User: What surface does this antibody Fv cover on zebrafish Ribonuclease-like 3?

Target: QPAEIRRRYEHFLTQHVYGGITEQTCDRVMRQRRITRFPTGNDCKEVNTFIQANGNHVRTVCTGGGTRQTDNRDLYMSNNQFTVITCTLRSGERHPNCRYRGKESSRKIVVACEGEWPTHYEKGVIV

Starting antibody: VH: QITLKESGPTLVKPTQTLTLTCTFSGFSLSDVKVEVSWIRQPPGKALEWLASIDGLDDKDYNPSLKSRLTVTKDTSKNQVVLTMTNMDPVDTATYYCARDYGFYPGYWGQGTLVTVSS VL: DIQMTQSPSSLSTSVGDRVTITCRASQDIDDRLAWYQQKPGKAPKLLIYDATNLQSGVASRFSGSGSGTDFTFTISSLQPEDVATYFCQQGYSYPETFGQGTKLEIK

Model: It covers a positively charged face made mostly of strands, including target R90, R99, R101 and K103. Heavy E35 forms salt bridges with target R90 and R101, heavy D60 with K103, light D31 and D50 with R99, and light E96 with R101. Numbering is sequential along each chain. All structures are predicted, and every outcome is computed from them rather than measured.

User: What happens with heavy F103L and light Y94S?

Model: The pair is predicted to be tolerated, and the parent sequence stays. In CDR-H3, F103 lies against target R90, R99, Y100 and R101, while leucine keeps the R90 packing and makes a backbone hydrogen bond to R101. In CDR-L3, serine loses the tyrosine's hold on target R101. The heavy D60 and light D50 salt bridges also go, so the contacts do not explain the unchanged result.

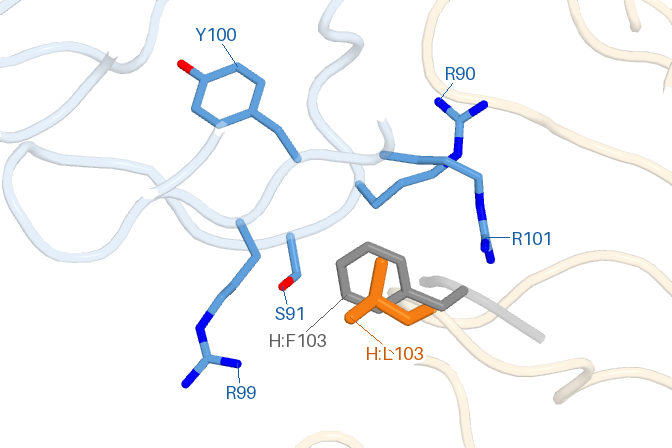
Heavy F103L, with the old side chain gray, the new one orange, and target R90, S91, R99, Y100 and R101 blue. In every panel, a dashed line is a polar contact in that particular model; the description keeps to bonds found in a majority of the models.

User: And heavy K33L with heavy D58W?

Model: Predicted binding is far weaker. In the parent sequence, CDR-H1 K33 rests on target L89 and CDR-H2 D58 grazes target K103. The variant has no reliable placement, so lost charge and added bulk are only possible causes.

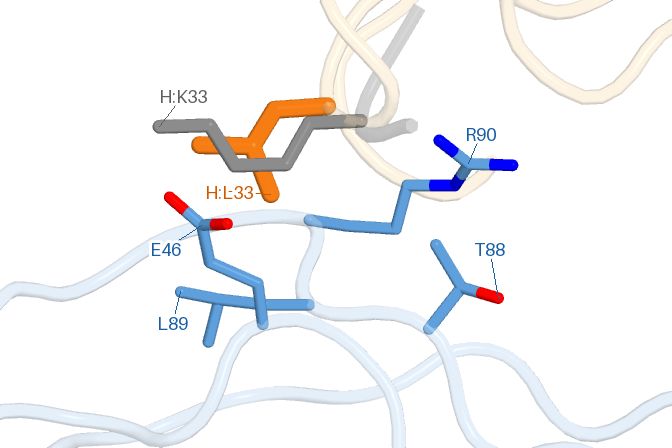
Heavy K33L beside target E46, T88, L89 and R90.

User: What about heavy G102W with light R32W and G91W?

Model: The modelled interface deteriorates sharply, leaving the pose uncertain. CDR-L1 R32 ordinarily pairs with target D27 and bonds to the Y100 backbone. Heavy G102 sits near target R90, and the light G91 backbone bonds to target R101. Three tryptophans may crowd these sites.

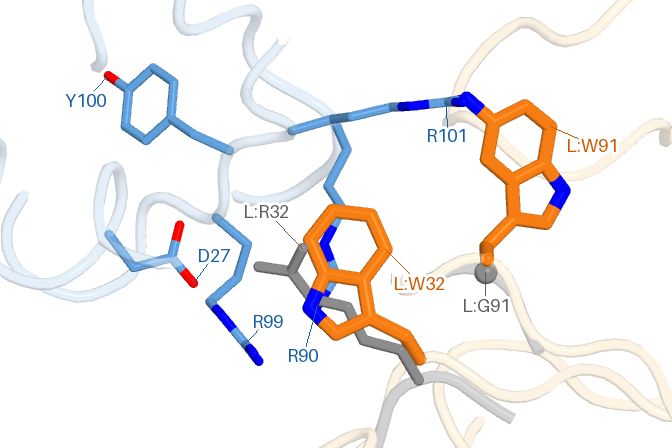
Light R32W and G91W with target D27, R90, R99, Y100 and R101.

User: How do heavy D31A and light Y94N fare?

Model: They score about level with the parent sequence and are not kept. Neither residue at heavy 31, in CDR-H1, has a steady target contact. Light N94 only brushes target R101, while heavy G102 gains a backbone hydrogen bond to target R90. The tyrosine again appears replaceable.

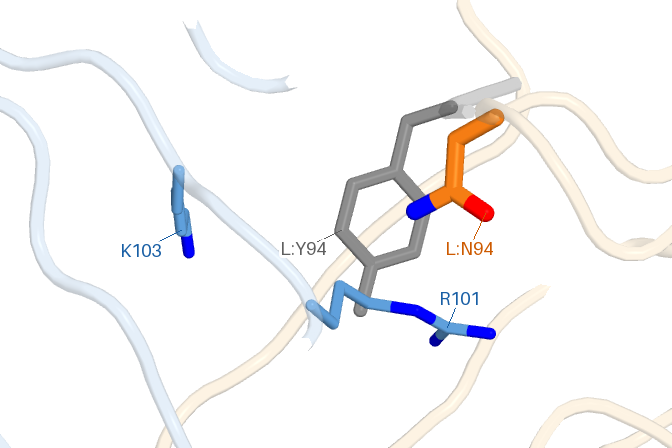
Light Y94N near target R101 and K103.

User: What do heavy D60E and F103K do?

Model: They are predicted to diminish binding greatly, and no dependable pose emerges. Lengthening CDR-H2 D60 may disturb its bridge to target K103. Lysine at heavy 103 also puts a positive charge among target arginines, plausibly a worse fit than phenylalanine or leucine.

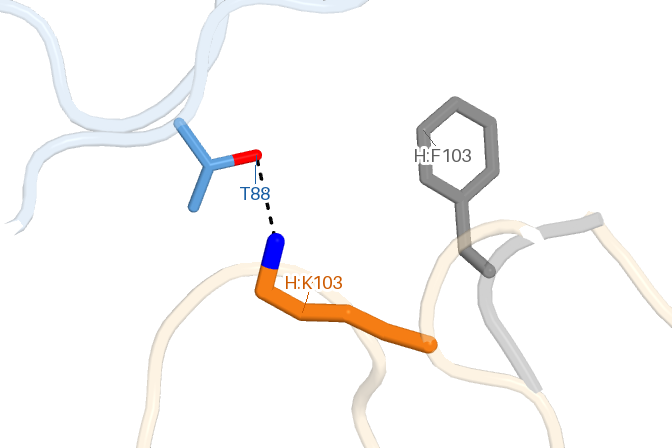
Heavy F103K with target T88, the old binder overlaid on the new pose.

User: And heavy D58E with light E96Q?

Model: This step scores far below the parent sequence, with no trustworthy new contacts. Heavy E58 lengthens an acid near target K103. Glutamine at light 96, in CDR-L3, keeps glutamate's size but lacks the charge that pairs with target R101, a possible cause.

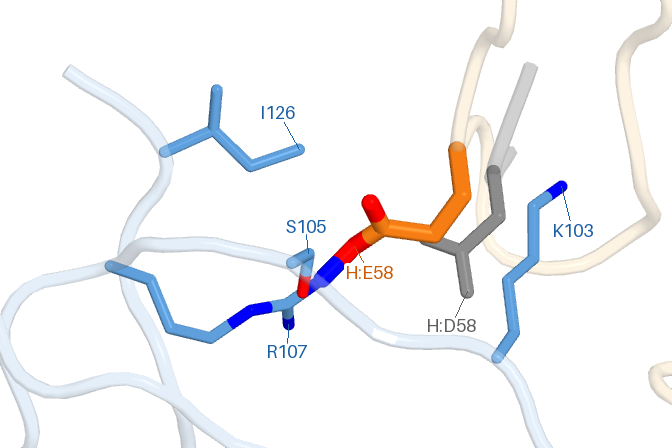
Heavy D58E near target K103, S105, R107 and I126.

User: How about heavy L56I with light E96L?

Model: The combination is predicted to be very damaging, and its placement is unresolved. CDR-H2 L56 only skims target V47, and isoleucine is chemically similar, so suspicion falls more on removing the acid facing target R101.

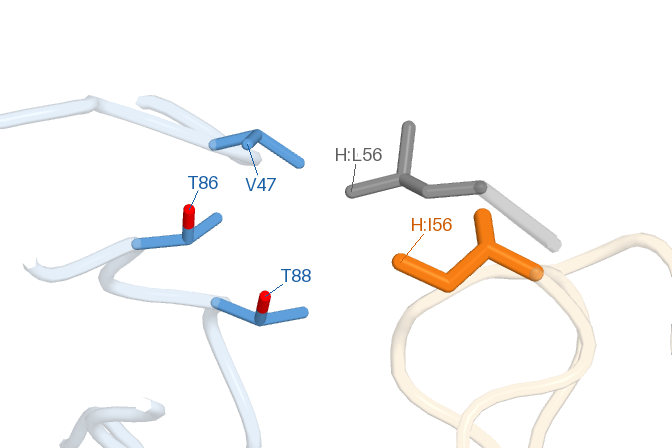
Heavy L56I beside target V47, T86 and T88.

User: What follows from heavy K33E and light E96Y?

Model: Predicted binding is much weaker. The charge beside target L89 reverses, and a bulky neutral ring replaces an acidic partner of target R101. With both changed and the pose uncertain, their effects cannot be separated.

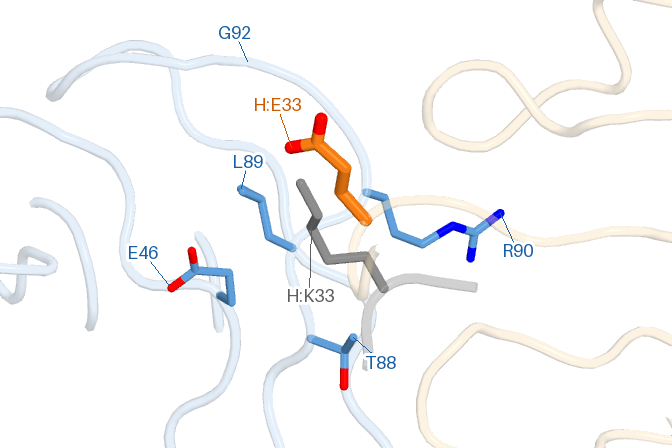
Heavy K33E with target E46, T88, L89, R90 and G92.

User: What about heavy K33R and D54N with light L33F?

Model: The modelled interface improves, and this becomes the parent sequence. Heavy R33 still rests on target L89, and adds a hydrogen bond to the G92 backbone and a salt bridge with E93. CDR-H2 N54 gives up a faint contact with target R90, while light 33, in CDR-L1, has no steady contact before or after. Arginine's reach and extra hydrogen bond donors may explain the gain, though no variant isolates it.

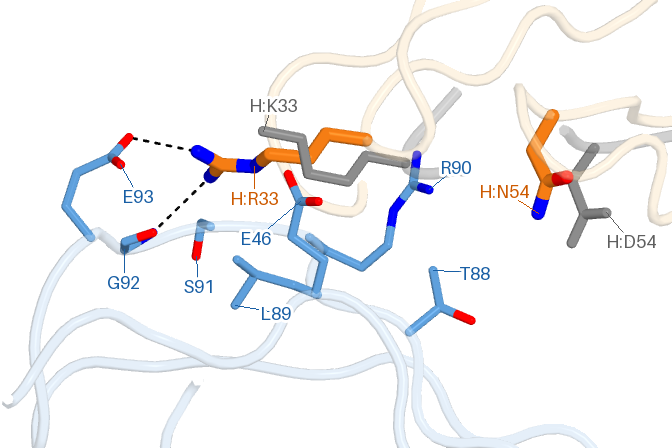
Heavy K33R and D54N with target E46, L89, R90, G92 and E93.

User: And heavy V32P with heavy D100E?

Model: They score below the new parent sequence and are dropped. Proline shifts the packing of this CDR-H1 position from target E46 to V47, and CDR-H3 E100 loses the aspartate's salt bridge with target R90. Heavy R33 trades target G92 and E93 for a backbone bond to R90, and heavy E35 stops packing against that arginine. A new bridge from heavy D58 to target R107 apparently fails to compensate.

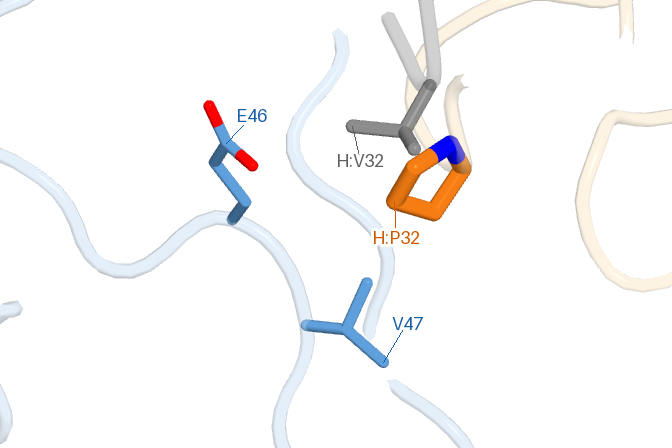
Heavy V32P beside target E46 and V47.

User: What happens when light Y94N and E96Q come together?

Model: They are predicted to diminish binding severely, with no settled pose. Both original side chains hold target R101. Since Y94N is tolerated in an earlier background, losing the glutamate's salt bridge is the likelier cause.

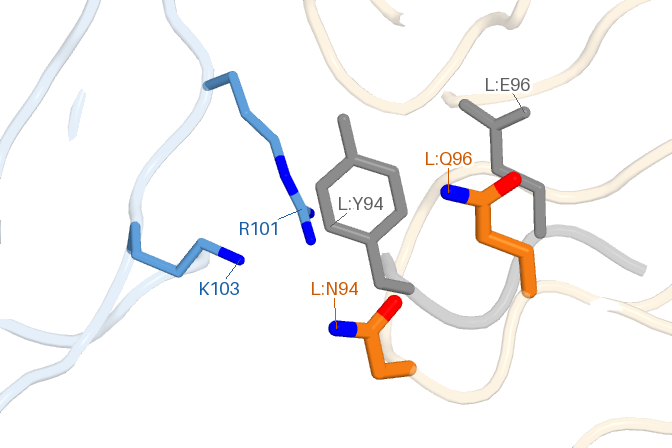
Light Y94N and E96Q near target R101 and K103.

User: How do heavy V32G and R33G fare?

Model: The modelled interface deteriorates greatly, and the antibody cannot be placed reliably. The glycines remove side chains that meet target E46, L89, G92 and E93, and may also loosen CDR-H1.

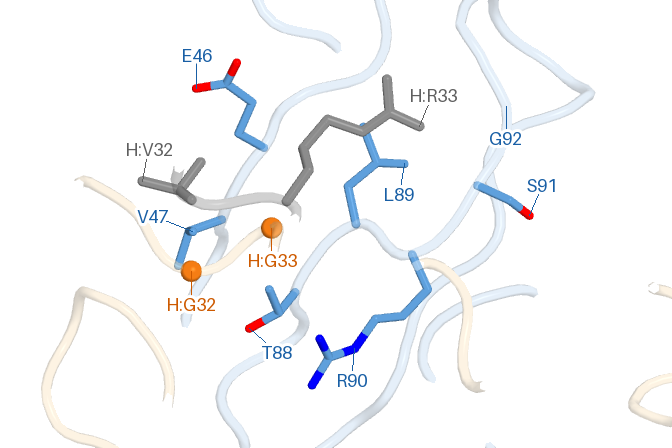
Heavy V32G and R33G with target E46, V47, L89, R90 and G92.

User: What about heavy V32P with heavy D58L?

Model: This step scores slightly above the parent sequence and replaces it. Heavy P32 again moves from target E46 to V47. Heavy L58 lies against target T86 and K103, where aspartate hardly reaches K103. Heavy R33 exchanges target L89, G92 and E93 for an E46 salt bridge and a backbone bond to R90, and heavy E35 gains a bridge to target K103. Proline features in both a loss and a gain, so leucine against the nonpolar parts of threonine and lysine may be what helps.

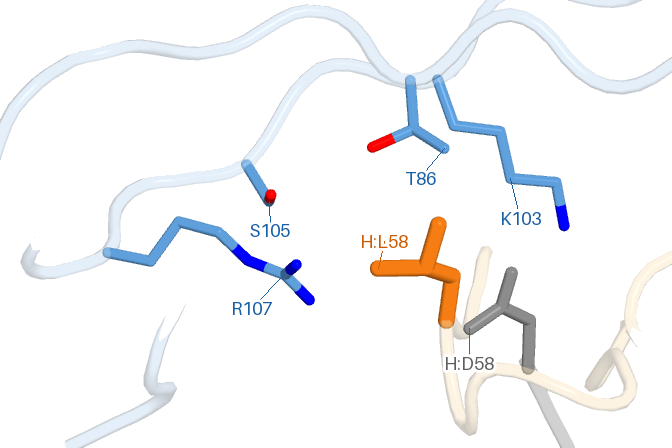
Heavy D58L beside target T86, K103, S105 and R107.

User: And heavy E35D and G102L with light R32D?

Model: Predicted binding is far weaker, and the new contacts are uncertain. Shortening CDR-H1 E35 could break its bridges to target R90 and K103, and heavy L102 could crowd target R90. Light D32 would face target D27 with a like charge.

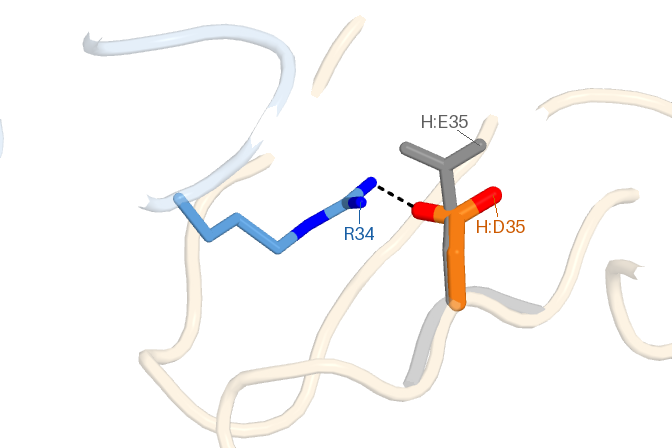
Heavy E35D with target R34, the old binder overlaid on the new pose.

User: What comes of heavy E35I with light G91E and Y92L?

Model: The trio is predicted to be highly damaging and yields no credible pose. Isoleucine cannot make the heavy E35 salt bridges. In CDR-L3, glutamate adds bulk where the backbone meets target R101, and leucine replaces the ring resting on target Q24. Any of these could contribute.

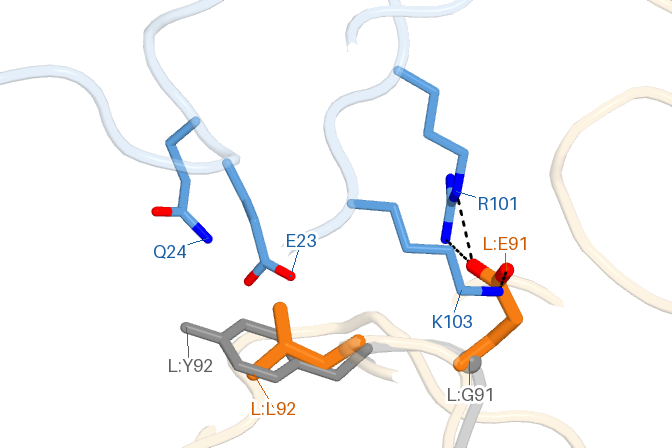
Light Y92L and G91E with target E23, Q24, R101 and K103, the old binder overlaid on the new pose.

User: How about light S93E and E96R?

Model: They score far below the parent sequence, with the placement in doubt. CDR-L3 S93 only grazes target Q24 and R101. Arginine at light 96 probably turns attraction to target R101 into repulsion, which the new acid nearby does not appear to offset.

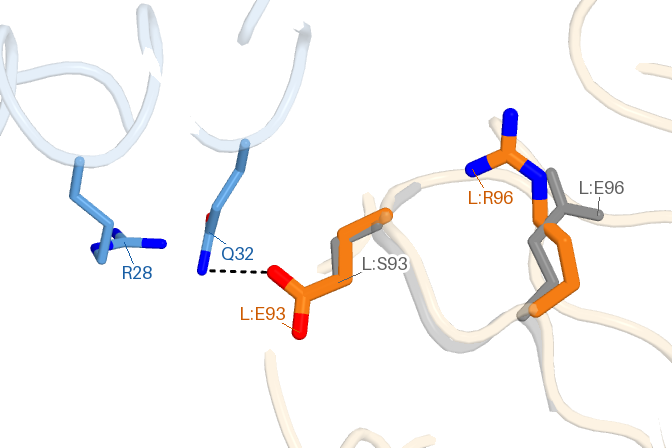
Light S93E and E96R with target R28 and Q32, the old binder overlaid on the new pose.

User: What do heavy D100E and G102T do?

Model: They are predicted to boost binding, and both enter the parent sequence. Heavy E100 gives up the salt bridge with target R90, but T102 makes a backbone hydrogen bond to that residue, which glycine only brushes. In CDR-H2, S52 gains a hydrogen bond to target K103, and N54 packs against it as D60 ceases to. Because D100E also appears in a losing step, threonine is the likelier contributor, perhaps steadying the loop without the bulk of leucine or tryptophan.

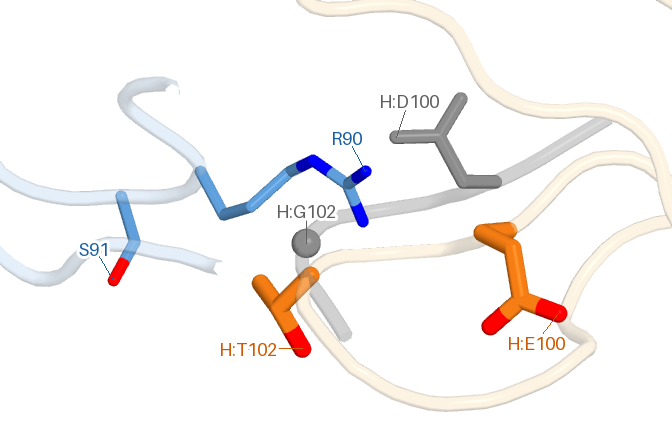
Heavy G102T and D100E beside target R90 and S91.

User: And heavy L58D with light G91D?

Model: The modelled interface deteriorates steeply, with no reliable pose, so neither change is kept. Heavy 58 loses the leucine that meets target T86 and K103. Earlier parent sequences dock with aspartate there, which points more toward light G91D disturbing the backbone bond to target R101.

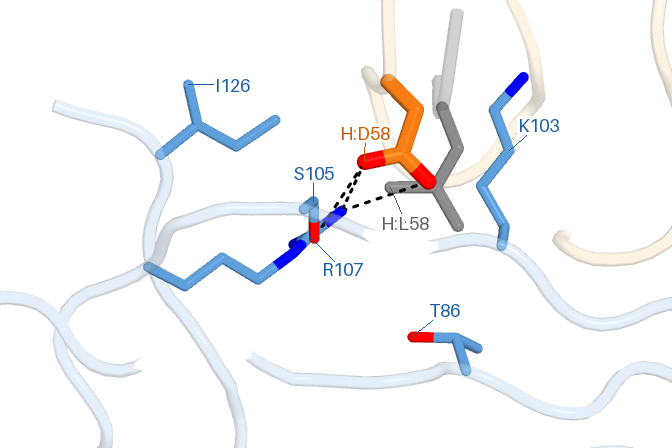
Heavy L58D near target T86, K103, S105, R107 and I126.

User: Which design is best overall?

Model: It carries heavy V32P, K33R, D54N, D58L, D100E and G102T, plus light L33F. It scores far above the start, and its interface is predicted with confidence.

Best design: VH: QITLKESGPTLVKPTQTLTLTCTFSGFSLSDPRVEVSWIRQPPGKALEWLASINGLDLKDYNPSLKSRLTVTKDTSKNQVVLTMTNMDPVDTATYYCAREYTFYPGYWGQGTLVTVSS VL: DIQMTQSPSSLSTSVGDRVTITCRASQDIDDRFAWYQQKPGKAPKLLIYDATNLQSGVASRFSGSGSGTDFTFTISSLQPEDVATYFCQQGYSYPETFGQGTKLEIK

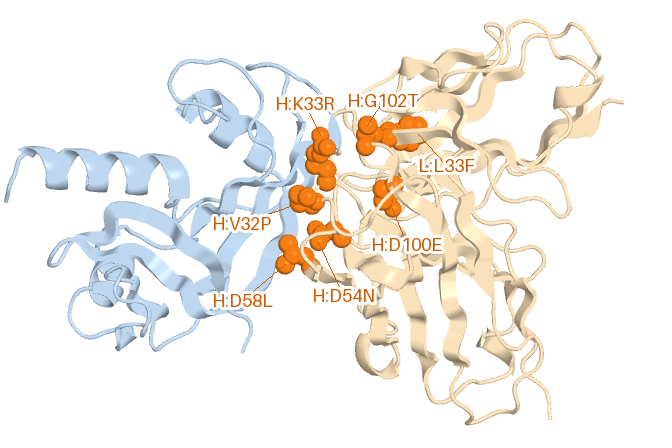
The whole final complex, with the target pale blue, the binder pale orange, and side chains that differ from the start as orange spheres.

User: What does this target want from a binder?

Model: The predictions favor acids facing its basic strands: light E96 at target R101, heavy E35 among target R90, R101 and K103, heavy D60 at target K103, and light D31 and D50 at target R99. They favor arginine at heavy 33 and light 32, opposite target E46 and D27. Nonpolar side chains suit heavy 58 and 103, and threonine suits heavy 102, while light 94 accepts smaller polar residues.

They disfavor removing or reversing the charge at light 96, replacing heavy E35 or light G91, stripping the side chains from heavy 32 and 33, and placing bulk at heavy 102 or lysine at heavy 103. Every step combines changes, so each preference for a single position remains an inference.